The target is a Sel1 repeat family protein from Nitrospina sp.: MLASAPVYADDFQDGQNAYRRGEYRVAFEKFKSLAQEGNPQAQWLLSGLYARGMGVARDYVEALMWSAIAGANGVEIAIIGRDMLQKQMAPNQVNDAYKQAREWMKEFNKN

The starting binder is an antibody Fv: VH: QVQLQQPGAELVQPGTSVRLSCKASGYTFTDYHMHWVKQRPGQGLEWIGEIDPEDDEINYNEKFKTKATLTVDKSSSTAYMQLSSLTSEDSAVYYCTRIKRGGLYFDYWGQGTLVTVSA VL: DIQMTQSPASLSASVGETVTITCRASGNIYFDLAWYQQKQGKSPQLLVYNAIVLADGVPSRFSGSESGTQYSLKINSLQPEDFGSYYCQHHGIFLATFGSGTKLELK

This is the structural model for those sequences.
Amino acid sequence: MLASAPVYADDFQDGQNAYRRGEYRVAFEKFKSLAQEGNPQAQWLLSGLYARGMGVARDYVEALMWSAIAGANGVEIAIIGRDMLQKQMAPNQVNDAYKQAREWMKEFNKN
Amino acid sequence: QVQLQQPGAELVQPGTSVRLSCKASGYTFTDYHMHWVKQRPGQGLEWIGEIDPEDDEINYNEKFKTKATLTVDKSSSTAYMQLSSLTSEDSAVYYCTRIKRGGLYFDYWGQGTLVTVSA
Amino acid sequence: DIQMTQSPASLSASVGETVTITCRASGNIYFDLAWYQQKQGKSPQLLVYNAIVLADGVPSRFSGSESGTQYSLKINSLQPEDFGSYYCQHHGIFLATFGSGTKLELK
């Protein structure tokens, strides 16, 4: 029987290495992929990349969406980030982000 | 050669406003966010806020949200911070400093402007 | 907010000694920590970024390290030009947060 390490474990290391080297576009692509696969730490890091515009255009709606998902998955710092983000955003942007987060979590949980 | 030029000092009266300047040269102005940092005499560093010169988006430290107003002039590669309703607590050195777009650390600092609010 | 607890507040040392300054984050900040040196009467200058990476031109006697939520700046064999203040810094989503600083003084 061949058991491989979880795919996102190797890609997470690659994302961290890219981040450490200042290669933020590469880090963004790695963490985006891992976030979509349900990695909670990558969901938080992806939120930060969107909020700061690191390797991707700054987007507070995406940042709040991913911080809310990460917080729901138990990433404690993401709860702080979520609350700070929504204080800076218009109410319709906040509603948009939470709607997208709920829809994403529904789709993810069907598997 | 990267430079962030700030005037050395400003002497101002309580209750007035002052606009501090930070003229950037030696790099592409819009590739970096401009940040402002306060340091009272003998005290530590306190982050005020940042402005993205590409689209003028601003993030303030909540403590400074009503004290400071950040602007940029892309045509002169100059960042500004206006401090309003000055009190003695505003007497400090104010640094401009930059972070590369998408970065997390201040790689170059101006020499600072000493603001003295004299009663 | 992430708070940075820096220690010691002040430190006296002689030329040639090795010193360590620490900064503890109140939560997981991964690699998002930098160190700055501020000499008396001067602006801060970047020493270390991403917790462990020396900035260009910084002497190799400086090193950054991390263990969990604790971050350290070590200065081997102090030189006369190393005396001054040192600050750690974390950049959160909307906030940069500085540690309270360590004043390194000649004994």
């Amino acid at each position: 029987m061949l058991a491989s390490a979880p795919v996102y474990a190797d890609d997470f290391q690659d994302g961290q290495n890219a981040y450490r080297r200042g290669e933020y576009r590469v880090a963004f692509e790695k963490f985006k992929s891992l976030a979509q696969e349900g990695n909670p730490q990558a969901q938080w890091l992806l939120s930060g990349l969107y909020a700061r515009g690191m390797g991707v255009a700054r987007d507070y709606v995406e940042a709040l969406m991913w911080s809310a998902i990460a917080g729901a998955n138990g990433v404690e710092i993401a709860i702080i980030g979520r609350d700070m983000l929504q204080k800076q955003m218009a109410p319709n942007q906040v509603n948009d982000a939470y709607k997208q987060a709920r829809e994403w979590m529904k789709e993810f949980n069907k598997n | 050669q990267v430079q962030l030029q700030q005037p050395g000092a400003e002497l101002v009266q309580p209750g007035t406003s002052v606009r501090l300047s930070c003229k950037a040269s030696g790099y592409t102005f819009t590739d970096y966010h401009m940040h402002w940092v306060k340091q009272r005499p003998g005290q530590g560093l306190e982050w005020i806020g940042e402005i993205d010169p590409e689209d003028d988006e601003i993030n303030y430290n909540e403590k400074f949200k009503t004290k400071a107003t950040l602007t940029v002039d892309k045509s002169s590669s100059t960042a500004y911070m206006q401090l309003s309703s000055l009190t003695s607590e505003d007497s400090a050195v104010y640094y401009c400093t930059r972070i590369k777009r998408g970065g997390l650390y201040f790689d170059y600092w101006g020499q600072g402007t000493l603001v003295t609010v004299s009663a | 907010d992430i708070q940075m607890t820096q220690s010691p507040a002040s430190l006296s040392a002689s030329v040639g000694e090795t010193v360590t300054i620490t900064c503890r984050a109140s939560g997981n900040i991964y690699f998002d920590l930098a160190w700055y040196q501020q000499k008396q009467g001067k602006s801060p200058q970047l020493l270390v970024y991403n917790a462990i990476v020396l900035a260009d031109g910084v002497p190799s006697r400086f090193s950054g390290s991390e263990s969990g939520t604790q971050y350290s700046l070590k200065i081997n064999s102090l030189q006369p030009e190393d005396f001054g203040s040192y600050y750690c810094q974390h950049h959160g989503i909307f906030l940069a947060t500085f540690g309270s600083g360590t004043k390194l003084e000649l004994k």

The site is mostly helical. One side presents Tyr19, Arg20, Trp44 and Leu45; the other presents Tyr60, Met84, Leu85 and Gln88. The binder's light chain (LC) covers both and also engages target Arg52, while acidic residues of the heavy chain (HC) pair with target Arg58 in a loop.

Binder residues are marked HC or LC and numbered sequentially along each chain; unmarked residues belong to the target. All structures and outcomes here are computed predictions, not measurements.

## Candidate 1: LC G92E

With LC G92E, in CDR-L3, predicted affinity falls. The glycine hydrogen-bonds to Arg52 through its backbone, and the glutamate variant cannot be placed reliably on the target. A long, charged side chain may sit poorly near the nonpolar Ile80 and Met84. The starting sequence remains the working design.

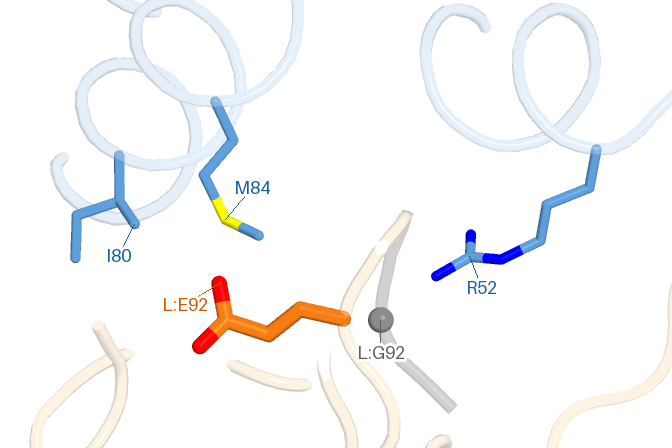
LC G92E near Arg52, Ile80 and Met84, with the old side chain gray, the new one orange and target residues blue. The close-ups each come from a single predicted structure, whose polar contacts are dashed; a bond that most other predictions lack is treated as absent in the text.

## Candidate 2: LC I93L

The neighboring substitution LC I93L increases predicted affinity. Leucine touches the same residues as isoleucine: Trp44, Ala51, Gly81 and Leu85. Moving the branch point away from the backbone may improve the fit to this hydrophobic patch. LC Asn50 and LC Val53 also gain packing against Arg20. This becomes the working design.

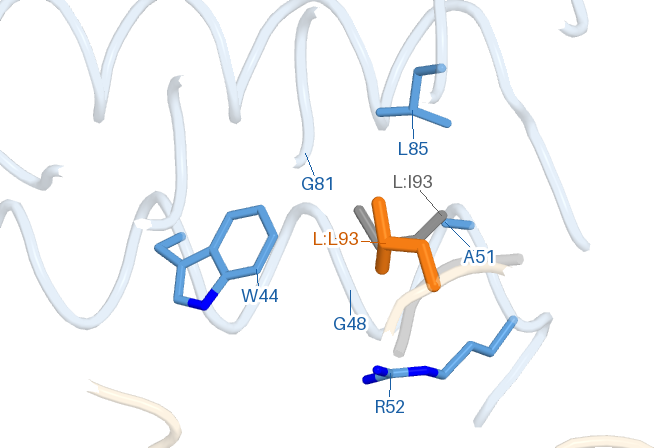
LC I93L among Trp44, Ala51, Gly81 and Leu85.

## Candidate 3: LC F94L

The candidate carrying LC F94L is predicted to bind far more weakly. The CDR-L3 phenylalanine lies against Tyr60, Met84, Leu85 and Gln88, whereas leucine yields no dependable complex. Although still hydrophobic, it probably cannot cover the surface that the flat ring spans. Phenylalanine stays.

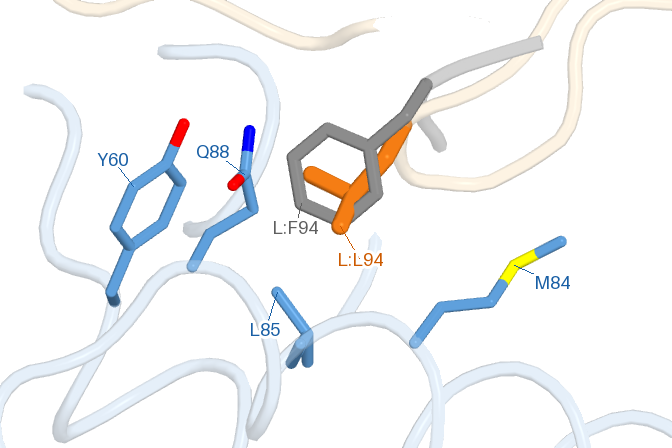
LC F94L beside Tyr60, Met84, Leu85 and Gln88.

## Candidate 4: LC V53D

In CDR-L2, LC V53D sharply decreases predicted affinity. Valine rests against Arg20, so a salt bridge from aspartate might seem plausible, but no convincing binding arrangement emerges. Arg20 already pairs with LC Glu66, and another carboxylate may add repulsion while removing nonpolar contact. Valine is retained.

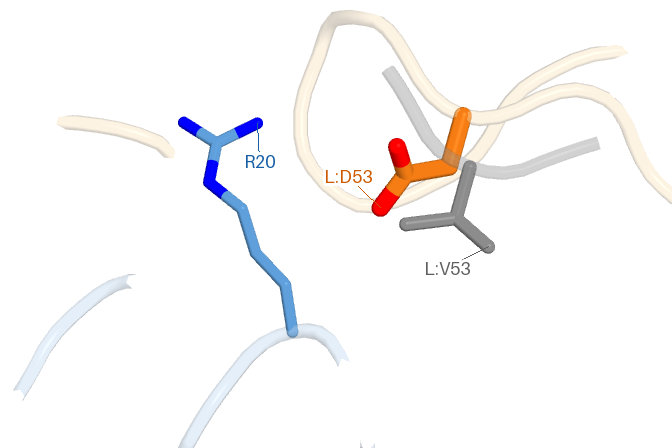
LC V53D next to Arg20.

## Candidate 5: LC F31P

After LC F31P, in CDR-L1, predicted affinity falls steeply. In the working design, this phenylalanine contacts Gln16, Tyr19 and Leu45; the variant's placement is uncertain. Proline restricts the backbone and lacks an amide hydrogen, so it may distort the loop. The substitution is dropped.

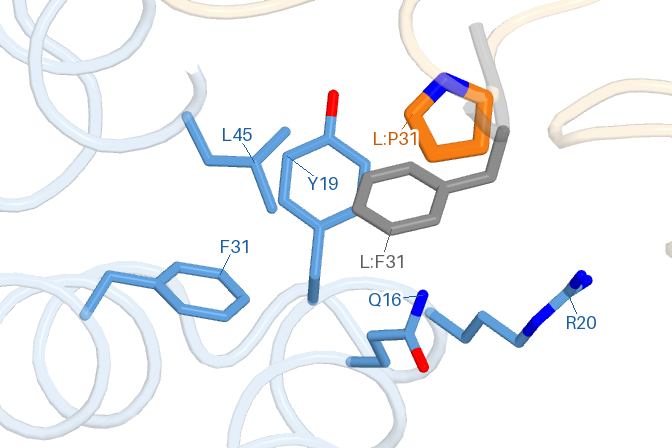
LC F31P with Gln16, Tyr19, Arg20 and Leu45.

## Candidate 6: LC Y30D and F31Y

Together, LC Y30D and LC F31Y give a large decrease in predicted affinity. LC Tyr30 lies on Gln41, Trp44 and Leu45, and LC Phe31 on Gln16, Tyr19 and Leu45. The new contacts cannot be assigned with confidence. Putting a charge against Trp44 and Leu45 is a plausible cost, though this pair alone cannot separate the two effects. Neither is kept.

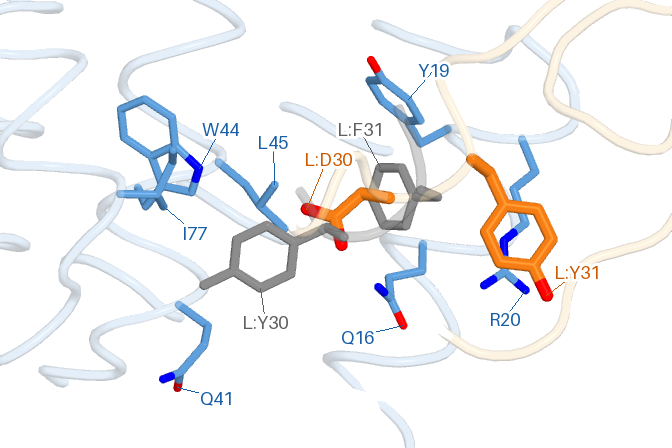
LC Y30D and F31Y near Gln16, Tyr19, Gln41, Trp44 and Leu45.

## Candidate 7: LC I29M and L93A

Combining LC I29M with LC L93A gives a candidate predicted to bind much more weakly. LC Ile29 only grazes Ile77, while LC Leu93 fills the patch between Trp44 and Leu85. No reliable complex is obtained. Alanine may leave that patch underfilled, but methionine could also disturb CDR-L1. The working design is unchanged.

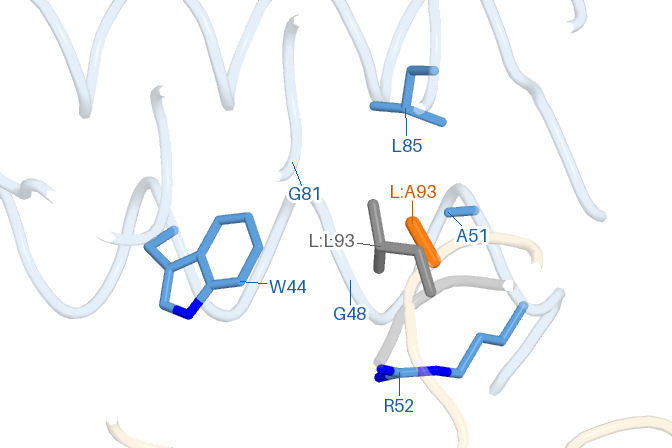
LC L93A among Trp44, Ala51, Gly81 and Leu85.

## Candidate 8: LC F31Y

On its own, LC F31Y leaves predicted affinity about the same. The ring exchanges its contacts with Gln16, Tyr19 and Leu45 for packing and a hydrogen bond with Arg20. Meanwhile, Arg20 loses its contact with LC Val53 and its salt bridge to LC Glu66, so gains and losses may cancel. The result points to LC Y30D as the likely problem in candidate 6. Tyrosine is not adopted.

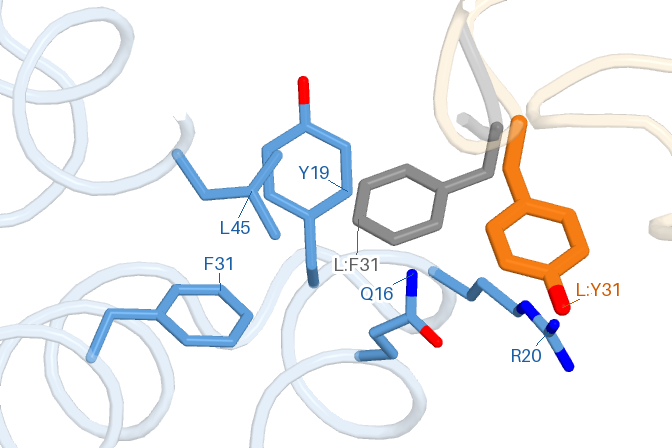
LC F31Y with Gln16, Tyr19, Arg20 and Leu45.

## Candidate 9: LC D32T

With LC D32T, predicted affinity decreases. This CDR-L1 aspartate hydrogen-bonds to Tyr19 and forms a salt bridge with Arg52. The variant's geometry is unresolved, but neutral threonine cannot preserve the charge pair, which may explain the loss. Aspartate stays.

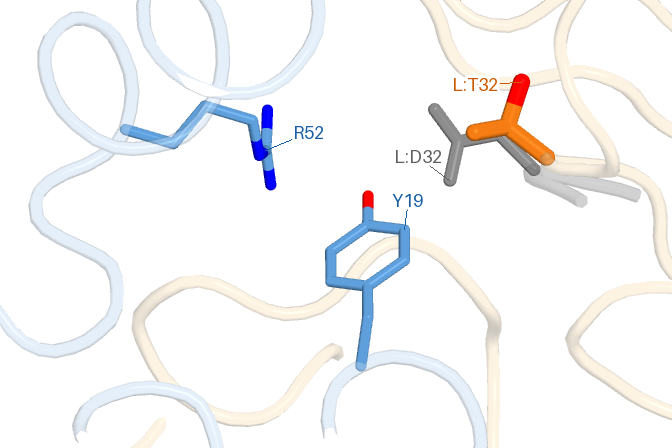
LC D32T beside Tyr19 and Arg52.

## Candidate 10: LC F31I

The LC F31I candidate is predicted to bind more tightly. Where phenylalanine touches Gln16, Tyr19 and Leu45, isoleucine settles against Tyr19 and Arg20. A compact, branched side chain may fit better here, although the contacts alone do not explain the gain. The substitution joins LC I93L in the working design.

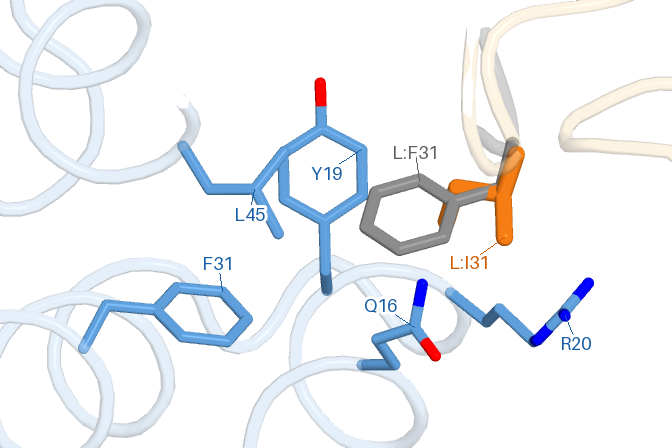
LC F31I with Gln16, Tyr19, Arg20 and Leu45.

## Candidate 11: LC Y30F

LC Y30F removes a hydroxyl, and predicted affinity rises. The ring keeps Trp44 and Leu45, leaves Gln41, and now reaches Phe12, Gln16, Tyr19 and the target's own Phe31. Without its polar tip, it can presumably enter this largely aromatic pocket more easily.

Elsewhere, LC Asn28 gains contact with Trp44 as LC Leu93 loses it, LC Ile31 reaches Gln16, and HC Leu104 trades Tyr19 for Met54. The substitution is carried forward.

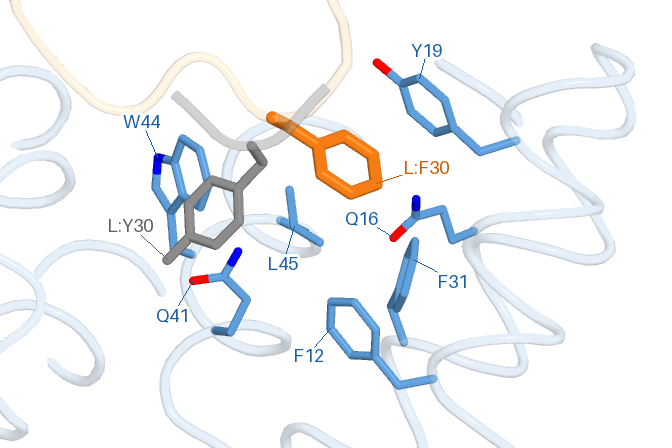
LC Y30F among target Phe12, Tyr19, Phe31, Trp44 and Leu45.

## Candidate 12: LC F30W and G92T

When LC F30W and LC G92T are made together, predicted affinity increases. Tryptophan keeps the pocket contacts except Trp44 and adds a hydrogen bond to Gln16. Threonine lies against Ile77 and Met84, in place of glycine's backbone bond to Arg52. Both the larger ring and the added packing could help, and neither can be credited alone.

Arg52 now bonds to the backbone of HC Gly102, LC Ile2 reaches Ile80, and LC Asn50 meets Tyr19. The hydrogen bond from LC Asp32 to Tyr19 disappears, as do the recent contacts of HC Leu104 with Met54 and LC Asn28 with Trp44. Both substitutions enter the working design.

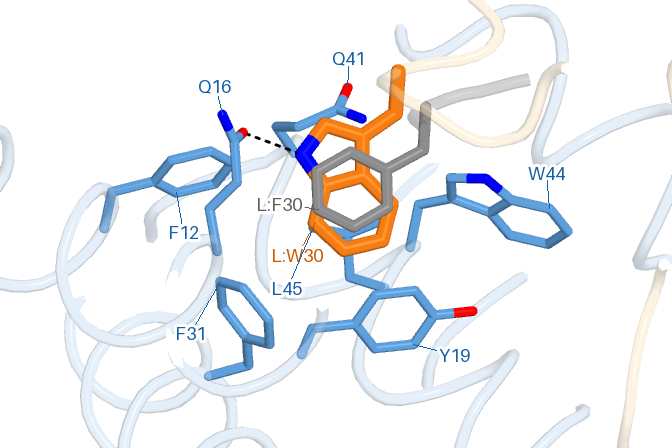
LC F30W among target Phe12, Gln16, Tyr19, Phe31 and Leu45.

## Candidate 13: HC L104Y

In CDR-H3, HC L104Y makes predicted affinity fall. Both side chains rest on Arg52. The candidate even gains a salt bridge from HC Asp55 to Arg58, packing of HC Glu57 against Tyr60, and a hydrogen bond from LC Asp32 to Tyr19. These contacts do not account for the decrease, and leucine is retained.

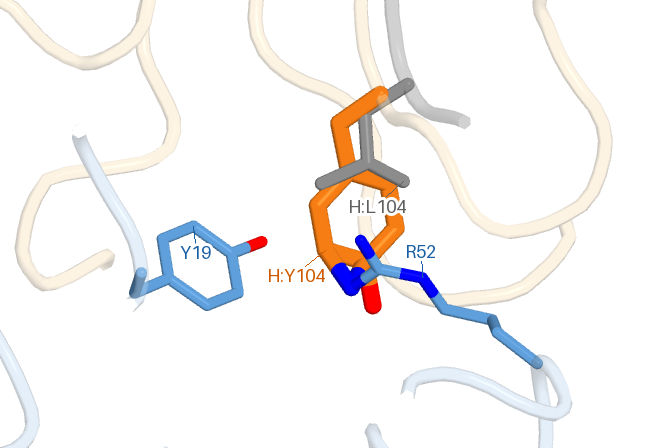
HC L104Y near Tyr19 and Arg52.

## Candidate 14: LC F94V

With LC F94V, the binder is predicted to bind more weakly. Valine keeps Met84 but no longer reaches Tyr60, Leu85 or Gln88. As with leucine earlier, a smaller aliphatic group seems unable to replace the ring. The working design keeps phenylalanine.

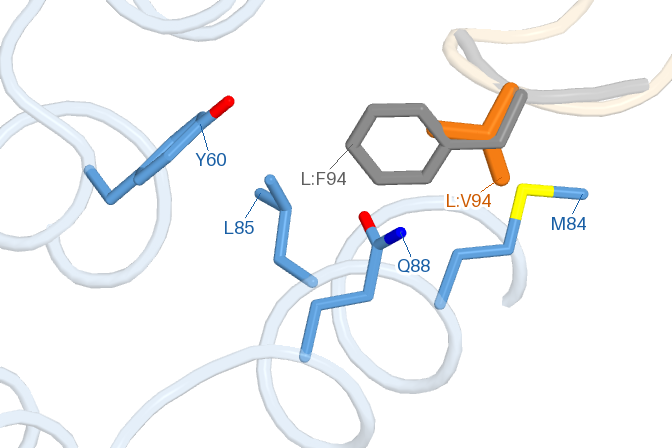
LC F94V beside Tyr60, Met84, Leu85 and Gln88.

## Candidate 15: LC W30L and F94S

Pairing LC W30L with LC F94S greatly decreases predicted affinity. One ring is removed from the pocket around Phe12 and Tyr19, the other from the surface around Tyr60 and Met84, and no trustworthy complex results. Lost packing on both sides is a likely cause, though the share of each is unknown. Neither substitution is kept.

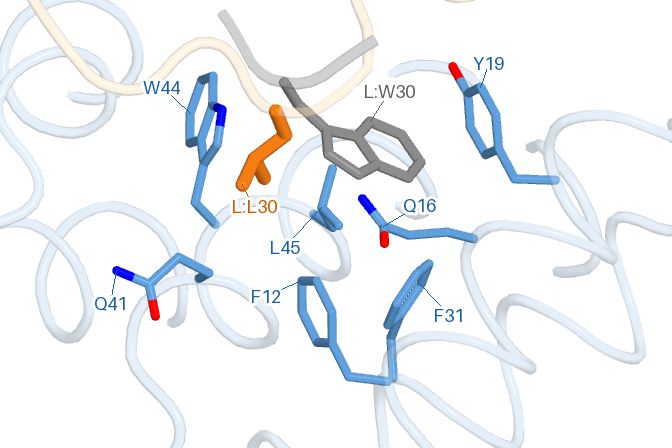
LC W30L among target Phe12, Gln16, Tyr19, Phe31 and Leu45.

## The resulting design

Candidate 12 is the best overall, with predicted affinity far above that of the start and a confidently modelled interface. It carries LC Y30W, F31I, G92T and I93L.

Its sequence is: VH: QVQLQQPGAELVQPGTSVRLSCKASGYTFTDYHMHWVKQRPGQGLEWIGEIDPEDDEINYNEKFKTKATLTVDKSSSTAYMQLSSLTSEDSAVYYCTRIKRGGLYFDYWGQGTLVTVSA VL: DIQMTQSPASLSASVGETVTITCRASGNIWIDLAWYQQKQGKSPQLLVYNAIVLADGVPSRFSGSESGTQYSLKINSLQPEDFGSYYCQHHTLFLATFGSGTKLELK

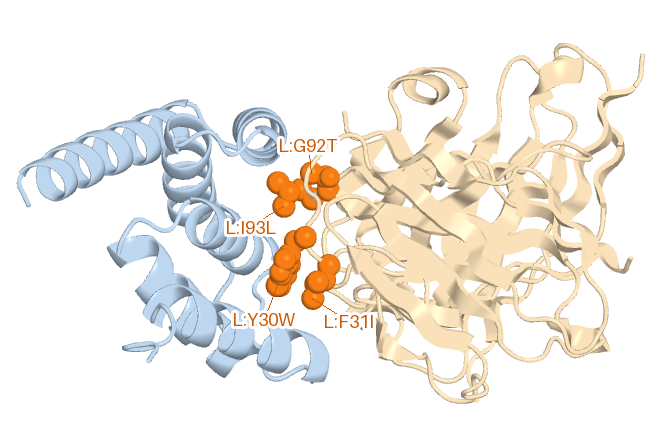
The whole final complex, with the target pale blue, the binder pale orange and side chains that differ from the start as orange spheres.

## What this target wants

The predictions favor an interface carried mainly by the light chain, with two aromatic anchors. LC position 30 suits phenylalanine or, alongside LC Thr92, tryptophan in the pocket formed by target Phe12, Gln16, Tyr19, Phe31 and Leu45. LC position 94 favors phenylalanine across Tyr60, Met84, Leu85 and Gln88.

Around these anchors, the favored side chains are smaller: LC Ile31 against Tyr19 and Arg20, LC Leu93 against Trp44 and Leu85, and LC Val53 beside the salt bridge between Arg20 and LC Glu66. Near Arg52, aspartate is preferred to threonine at LC position 32, and leucine to tyrosine at HC position 104.

The predictions argue against shrinking the anchors, placing proline at LC position 31, or adding acidic side chains at LC positions 53, 92 and probably 30. A nearby target arginine is not enough to make a new negative charge favorable.